The target is the 8-oxo-dGTP diphosphatase of Actinomyces naeslundii, an enzyme of a family that breaks down oxidized nucleotides. The site considered here spans strands, loops and parts of helices, and it mixes charged side chains with aromatic and aliphatic ones.

Target sequence: MSGSDAVSASRLVVAAAVLDRLERPTTLLCAARSYPPEHAGQFELPGGKVEPAERPEQALARELDEEIGMSARLGPELIPPRGLAVPVPLEGGPGDDAPAWPAMHGFRMRVWLAEPALLGDQGRVGADHLSLEWVSLDPPDRLRRLPWLEADLPIIDALVTALGR

The starting design is a minibinder of 78 residues: SKEEELKKLKKMLKEEFKIQKPILLAHGFSEEQIEKVGQENFNEIVAIFEDPKFKGFTLEELVEIFRAYFQEWIEANQ

Computed backbone of the complex, before any changes:
Amino acid sequence: MSGSDAVSASRLVVAAAVLDRLERPTTLLCAARSYPPEHAGQFELPGGKVEPAERPEQALARELDEEIGMSARLGPELIPPRGLAVPVPLEGGPGDDAPAWPAMHGFRMRVWLAEPALLGDQGRVGADHLSLEWVSLDPPDRLRRLPWLEADLPIIDALVTALGR
Amino acid sequence: SKEEELKKLKKMLKEEFKIQKPILLAHGFSEEQIEKVGQENFNEIVAIFEDPKFKGFTLEELVEIFRAYFQEWIEANQ
């Protein structure tokens, strides 16, 4: 119908739960947003939109490099539980082949666990964030109390559960 | 500038809504429903424009998403 259907149908973002290490992780990288004003100081998992013709993993690698200056090694994908999942679209872009979390603005978000390719790399604060904080997974109390974006709360809950914390 | 692009975007969205309004009327929606969804969709696109997680869209691409929102809303509310 419309020449815009490819952009609207794909509407996919990716994000990374960057752990200090995938094997027996102890901390999660939490990024406080710098803008827009209504979200400044709220926490998110770093990431961004998937570009046309880009695979989700490629987009995530690009976004981590651009936003926090980090090369990352991807671990398993954090799959949403069935009751929350947005199903795989019929006409998604390359690699858009798994259920996604609901995200803001009618977007879908896929999330991977990750670790820095160089262990100990803490990333750098770029223009998109006020701070990067490595927050303890054990106990997860402070992590749960961070002022997360509302859409990210179910993802954080699922992450903590998946890690047995 | 980002401010100038936002003003241009808002103008483009208002022009697109003028196109969408008779389409929505033809589907049987009331003026009240149309104004409400128009405002909601407008606010959503501005929010995308302002959000760093969603940066990199051209203004034309954002208008395309705006247009798609109305089609999706029609399908969900018929």

All structures and binding effects described here are computed, and none is measured.

In the starting model, helix 2 of the binder rests against target H105 and F107. The following loop reaches target residues that include R33, E44, K49 and D128, while helix 3 lies near target V7 and R11. Both chains have an E44, so watch which is meant. Each design is made from and compared with the reference, the best design so far.

## Design 1: P52I+F54Q

P52I+F54Q is predicted to leave a weaker binder. In the reference loop, P52 lies against target Y35 and D128, and F54 nestles among target V13, H105 and F107. The variant cannot be placed reliably on the target, so its contacts are unknown. A polar glutamine is probably a poor substitute for a ring in this largely nonpolar patch, although losing the rigid proline may also matter.

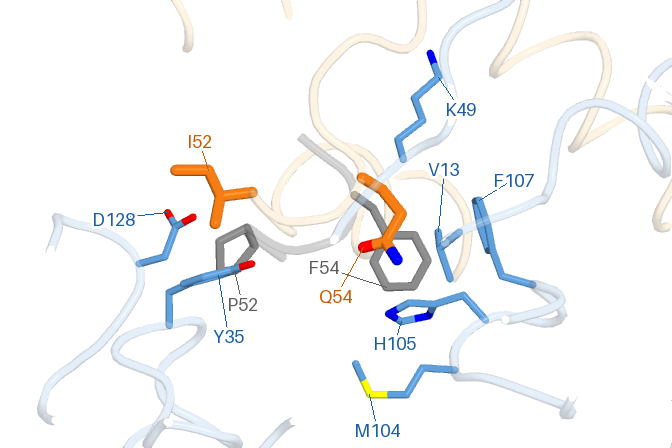
P52I+F54Q near target V13, Y35, H105, F107 and D128, with old side chains in gray, new ones in orange and target residues in blue. In every panel, a dashed line is a polar contact in that particular model; the text counts only contacts that most of the models share.

## Design 2: I48T+D51S

Predicted affinity following I48T+D51S turns out far lower. Binder I48, on helix 2, presses against target H105 and F107, and binder D51, in the loop, forms a salt bridge with target R33. No dependable pose emerges for the variant. Threonine offers less nonpolar surface and serine has no charge, so either mutation could be responsible.

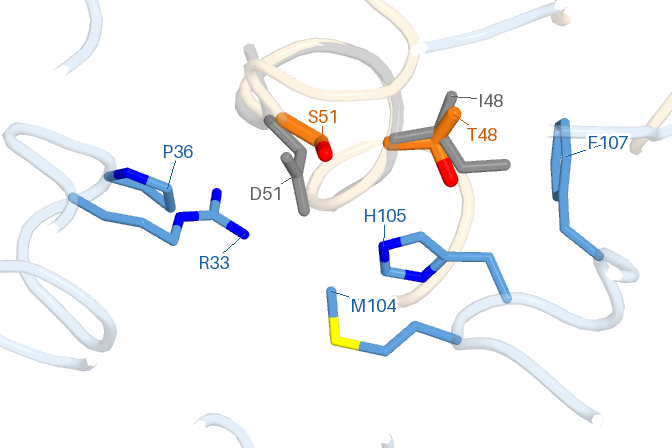
I48T+D51S, overlaid on the reference pose, with target R33, P36, H105 and F107.

## Design 3: A47K

In the modelled complex, A47K is roughly an affinity-neutral change. The alanine on helix 2 only grazes target H105, whereas the longer lysine rests against it, and binder I65 gains contact with target R11. Added contact need not bring a benefit, perhaps because holding a flexible lysine in place has its own cost. The starting design remains the reference.

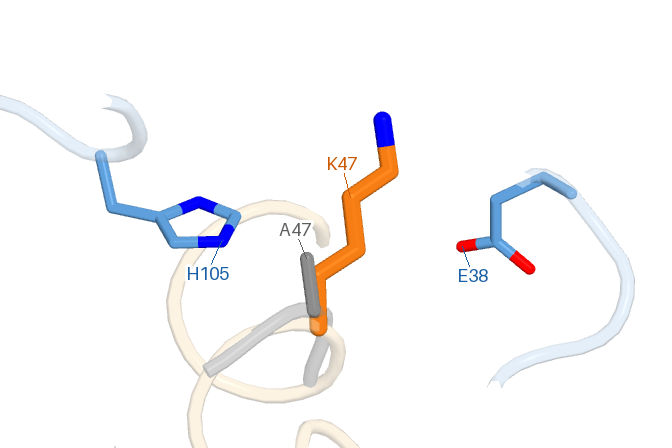
A47K beside target E38 and H105.

## Design 4: E44S+K53Q+E72Y

Here E44S+K53Q+E72Y is examined, and predicted binding is greatly diminished by it. In the reference, binder E44 on helix 2 hydrogen-bonds to target H105. Loop residue K53 pairs with target E44 and bonds to the backbone of target L45 and K49, while E72 on helix 3 pairs with target R11.

The variant's placement is uncertain. Serine may be too short to reach the histidine, and neither glutamine nor tyrosine can keep a salt bridge, but these effects cannot be separated.

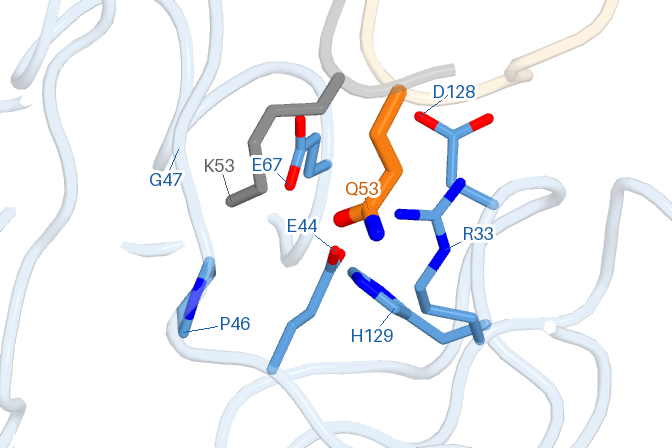
K53Q, superimposed on the reference pose, among target R33, E44, G47, E67 and D128.

## Design 5: P52R+A68E

P52R+A68E yields what is expected to be a stronger binder. Like the proline it replaces in the loop, R52 lies against target Y35, but it turns simple contact with target D128 into a salt bridge. On helix 3, A68 hardly reaches target S8, whereas E68 pairs with target R11. Binder D51 and I65 also gain contact with target P36 and R11 respectively, and binder K53 loses its backbone hydrogen bond to target K49.

Each mutation sets a charge beside an opposite one, which plausibly explains the gain, though neither can be credited alone. This design becomes the reference.

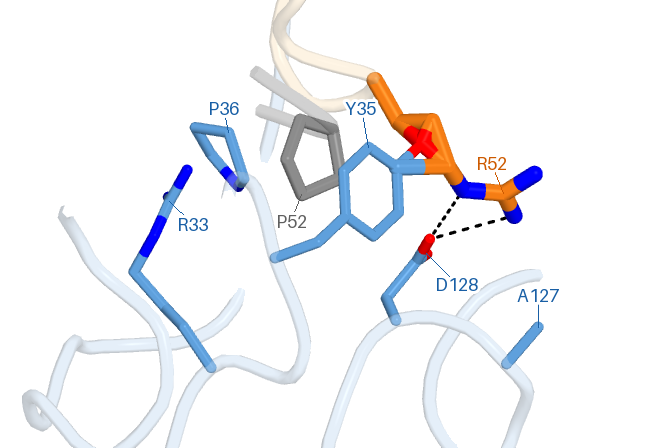
P52R with target R33, Y35, P36 and D128.

## Design 6: D51N

Computed affinity after D51N comes out far lower. In the reference loop, D51 pairs with target R33 and touches target P36, while the variant has no trustworthy pose. Asparagine is nearly the same size and shape as aspartate but is neutral, so this single mutation suggests that the negative charge is what counts. The same loss may have contributed in design 2.

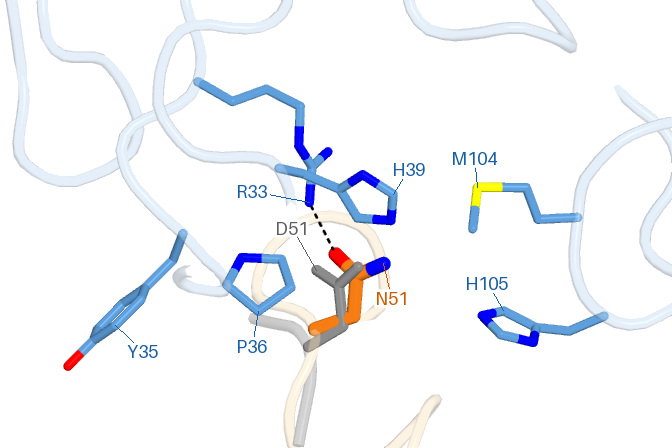
D51N near target R33, Y35, P36 and H39.

## Design 7: R52K+K53L+E75L

For the binder in complex with the target, R52K+K53L+E75L is predicted to be strongly affinity-reducing. Beforehand, binder R52 pairs with target D128, and binder K53 pairs with target E44 and bonds to the backbone of target G47. Binder E75, on helix 3, only brushes target S2 and G3.

The new contacts cannot be established. K53L is a likely culprit, since leucine supplies neither a charge nor a side-chain hydrogen bond while R52K keeps its charge, but it is not tested alone.

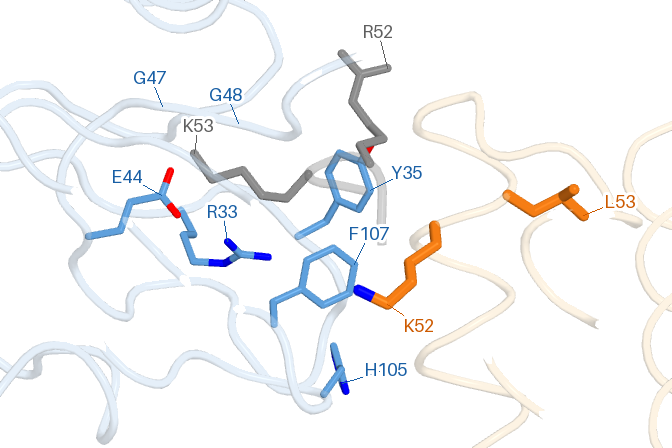
R52K+K53L, laid over the reference pose, with target R33, Y35, E44, G47 and G48.

## Design 8: Y69L+E72D

With Y69L+E72D, both on helix 3, modelled binding is diminished. Binder Y69 donates a hydrogen bond to the backbone of target H105, whereas leucine has no hydroxyl and merely skims target R11. The shorter D72 keeps the salt bridge to target R11, and binder F54 loses contact with target M104. These changes point toward the missing tyrosine, although a cost from E72D cannot be excluded.

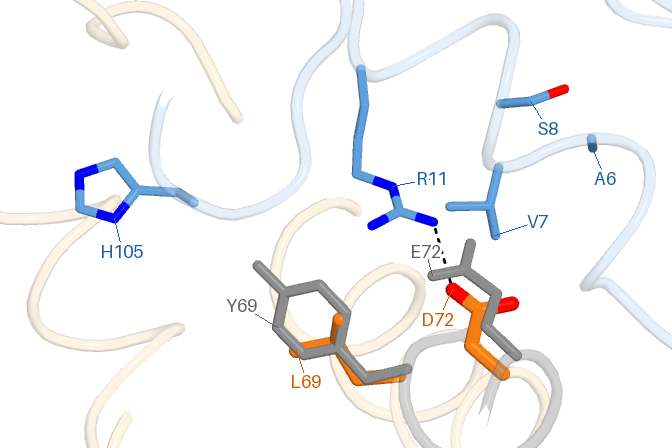
Y69L+E72D beside target V7, S8, R11 and H105.

## Design 9: I65W

I65W leaves a much weaker binder in the prediction. The isoleucine on helix 3 sits against target R11, and with tryptophan there the model finds no convincing arrangement of the complex. The bulky indole may simply not fit where the helix meets the target.

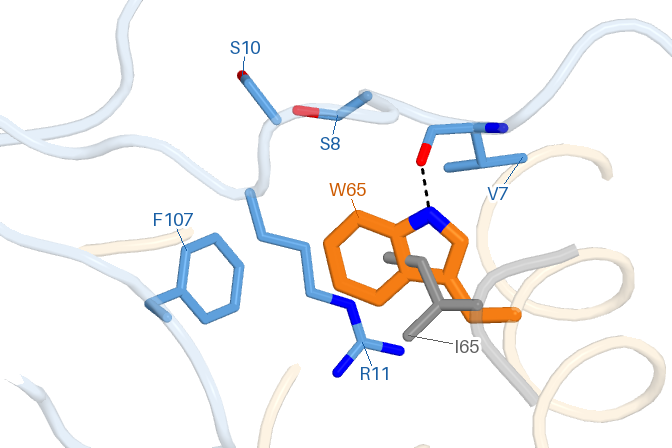
I65W with target V7, S8, R11 and F107.

## Design 10: K53F

Affinity following K53F is computed to be far lower. Although it lies near the positive target R33, the loop lysine runs along target G47 and G48, bonds to the G47 backbone and pairs with target E44. The variant cannot be positioned with confidence. A phenyl ring satisfies neither a carboxylate nor a backbone carbonyl, so this position appears to need a positive hydrogen-bond donor. That reading also fits the glutamine and leucine of designs 4 and 7.

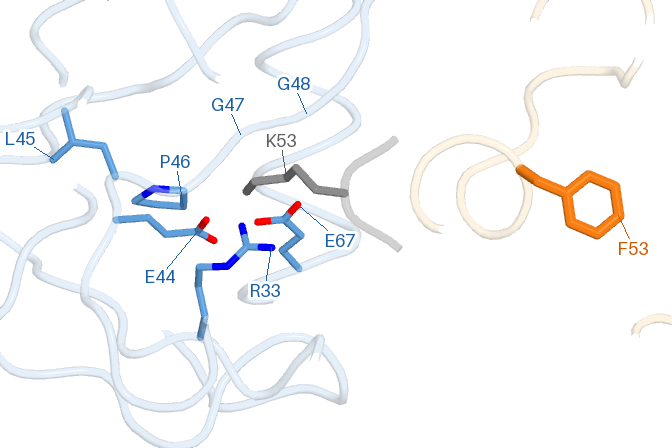
K53F, overlaid on the reference pose, among target R33, E44, L45, G47 and G48.

## Design 11: E50F

The E50F variant is predicted to be about affinity-neutral. At the end of helix 2, glutamate and phenylalanine alike make only glancing contact with target Y35 and P36. A drastic change in chemistry probably matters little when the side chain is so loosely engaged. Design 5 remains the reference.

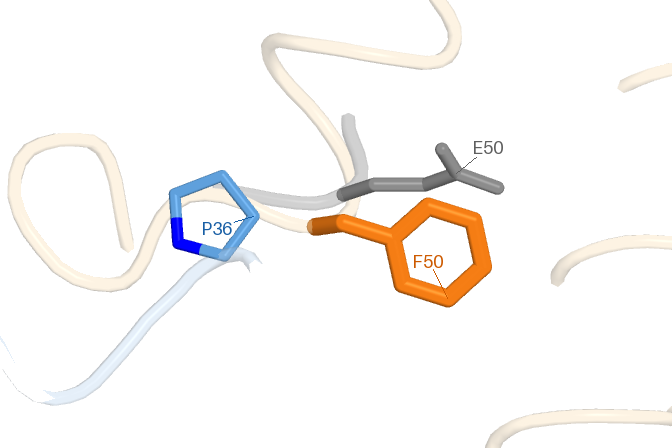
E50F next to target P36.

## Design 12: E44D

Here E44D, on the binder's helix 2, is examined, and predicted binding is enhanced by it. Aspartate keeps the hydrogen bond to target H105 but no longer leans on that residue, and binder K53 regains its backbone hydrogen bond with target K49. A side chain shorter by a methylene may let the helix and loop settle more comfortably. E44D is carried forward in the new reference.

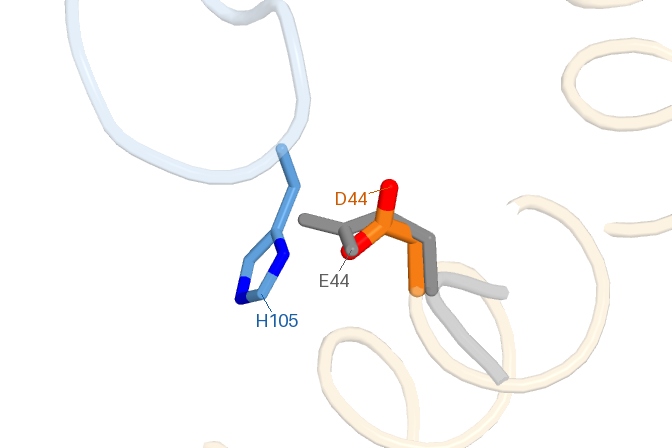
Binder mutation E44D beside target H105.

## Design 13: F54V+E64R

F54V+E64R is expected to leave a far weaker binder. The loop's F54 ring is surrounded by target V13, M104, H105 and F107, while E64 on helix 3 has no lasting contact in the reference. The variant gives no reliable pose. Valine is probably too small to fill the ring's place. This agrees with design 1, though both designs change a second residue as well.

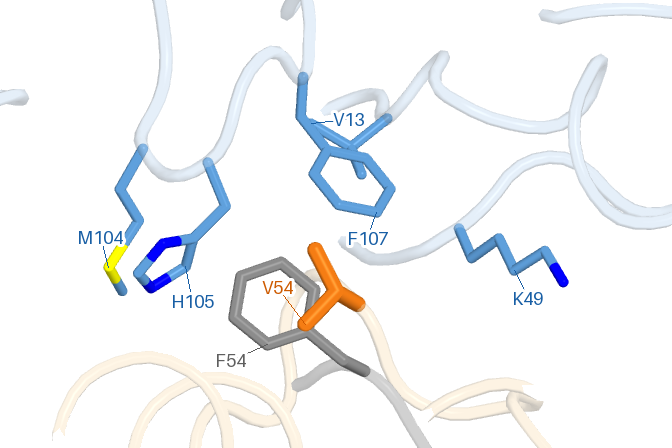
F54V among target V13, M104, H105 and F107.

## Design 14: N41L+K53R+F57Y

Modelled affinity following N41L+K53R+F57Y turns out higher. In the loop, R53 keeps the lysine's salt bridge to target E44 and its bond to the backbone of target L45. It gives up contacts with target G48 and K49, but now pairs with target D152 and lies against target M109. Binder Y57 touches target K49 and F107 as the phenylalanine did, and position 41 on helix 2 has no consistent contact before or after.

The pose also shifts, bringing binder R52 against target E44 and the like-charged R33, while binder Y69 loses contact with target R11. Arginine's long reach and broad charged group offer an attractive explanation, but K53R is not isolated. All three mutations pass into the reference.

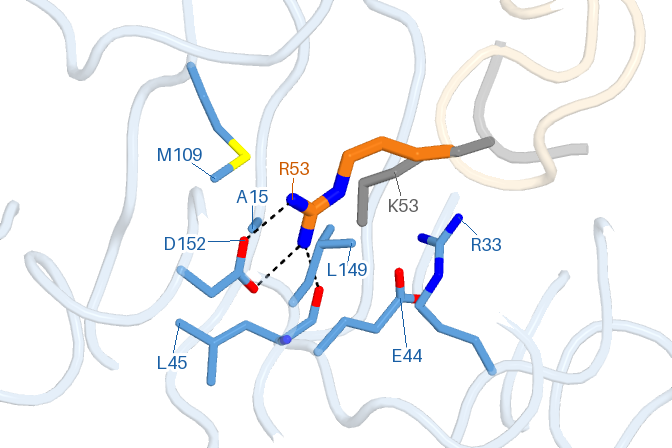
K53R with target R33, E44, L45, M109 and D152.

## Design 15: I65V

In the computed complex, I65V is a strongly affinity-reducing change. Valine on helix 3 still touches target R11 and F107, so the local contacts do not explain the drop. Farther away, binder I48 loses target H105, and binder D51 loses both target R33 and P36. Binder K2, L41 and D44 gain contact with target Y35, H105 and M104 respectively, apparently without compensating. Taken with I65W, this suggests that isoleucine's size helps seat the whole binder.

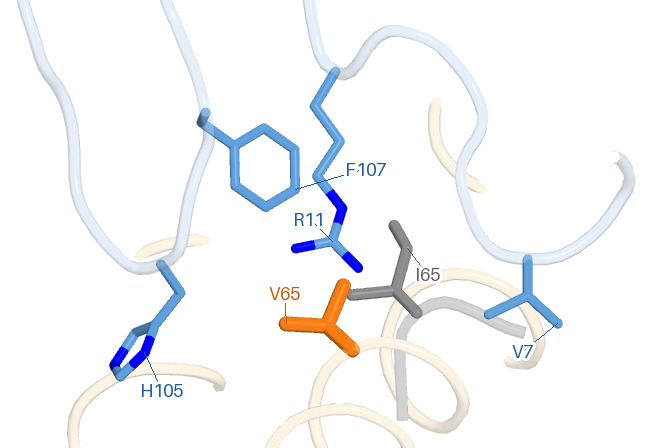
I65V near target V7, R11, H105 and F107.

## Design 16: I48T+Y57R+I65V

Predicted binding is sharply diminished by I48T+Y57R+I65V. In the reference, all three residues touch target F107, with I48 also meeting target H105, Y57 target K49, and I65 target R11. How the variant would sit is unclear. I65V is costly even alone, so the others' shares are unknown, although threonine would thin the nonpolar contact and arginine could be repelled by target K49.

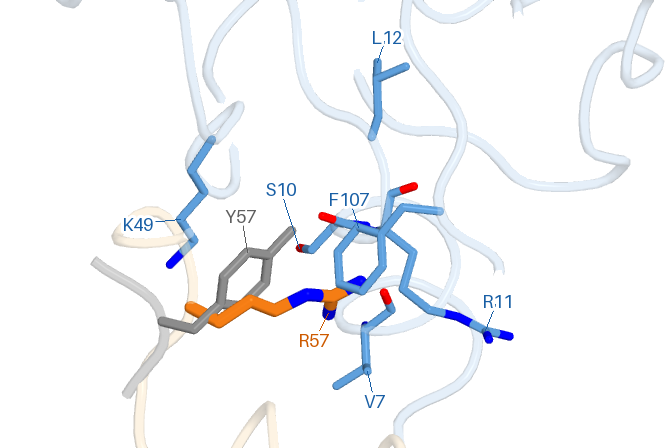
Y57R, superimposed on the reference pose, with target R11, L12, K49 and F107.

## Design 17: D44E

D44E, which restores the original residue on helix 2, is predicted to leave a much weaker binder. Both acids hydrogen-bond to target H105, and glutamate also presses against it, so the contacts do not account for so large a loss. The direction does match design 12: the shorter acid is preferred in both backgrounds, possibly because it makes the bond with less strain.

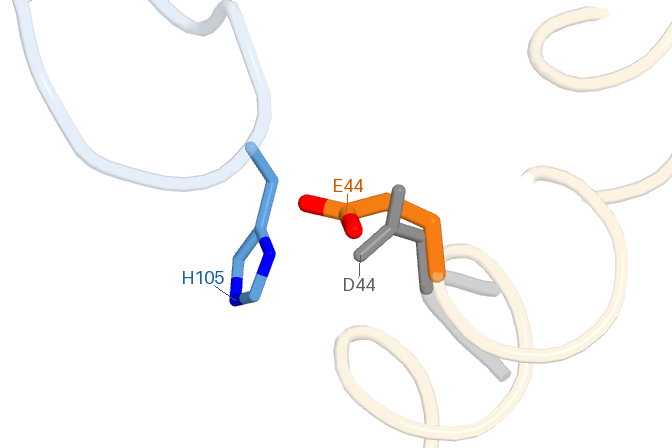
Binder mutation D44E next to target H105.

## The resulting binder

The best design overall is design 14, which carries N41L+E44D+P52R+K53R+F57Y+A68E. It is predicted to bind far better than the starting design, and its interface is modelled with confidence.

Its sequence is: SKEEELKKLKKMLKEEFKIQKPILLAHGFSEEQIEKVGQELFNDIVAIFEDRRFKGYTLEELVEIFREYFQEWIEANQ

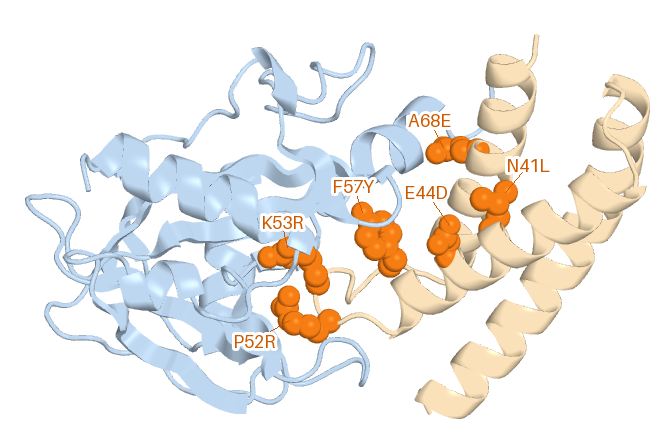
The whole final complex, with the target in pale blue, the binder in pale orange and side chains that differ from the start as orange spheres.

The predictions favor a binder loop whose charges complement the target's. Binder position 51 calls for an acid facing target R33, and position 53 for a positive hydrogen-bond donor, with arginine reaching target E44 and D152. In the final model, binder R52 pairs with target E44 and E67, and binder K55 with target D128. On helix 3, the acids E68 and E72 meet target R11, and E61 meets target K49. Binder K55 and E61 are untested, and the benefits of R52, R53 and E68 are seen only alongside other mutations.

Around target H105 and F107, the predictions favor closely fitted side chains on the binder: isoleucine at 65, aspartate rather than glutamate at 44 and, on the evidence of combined mutations, isoleucine at 48, aromatic rings at 54 and 57, and a hydrogen-bonding tyrosine at 69. Binder positions 47 and 50 tolerate the mutations tried but gain nothing from them. To preserve predicted affinity, avoid removing the charge at 51 or 53, making 65 larger or smaller, lengthening the acid at 44, or trading the ring at 54 for a small or polar side chain.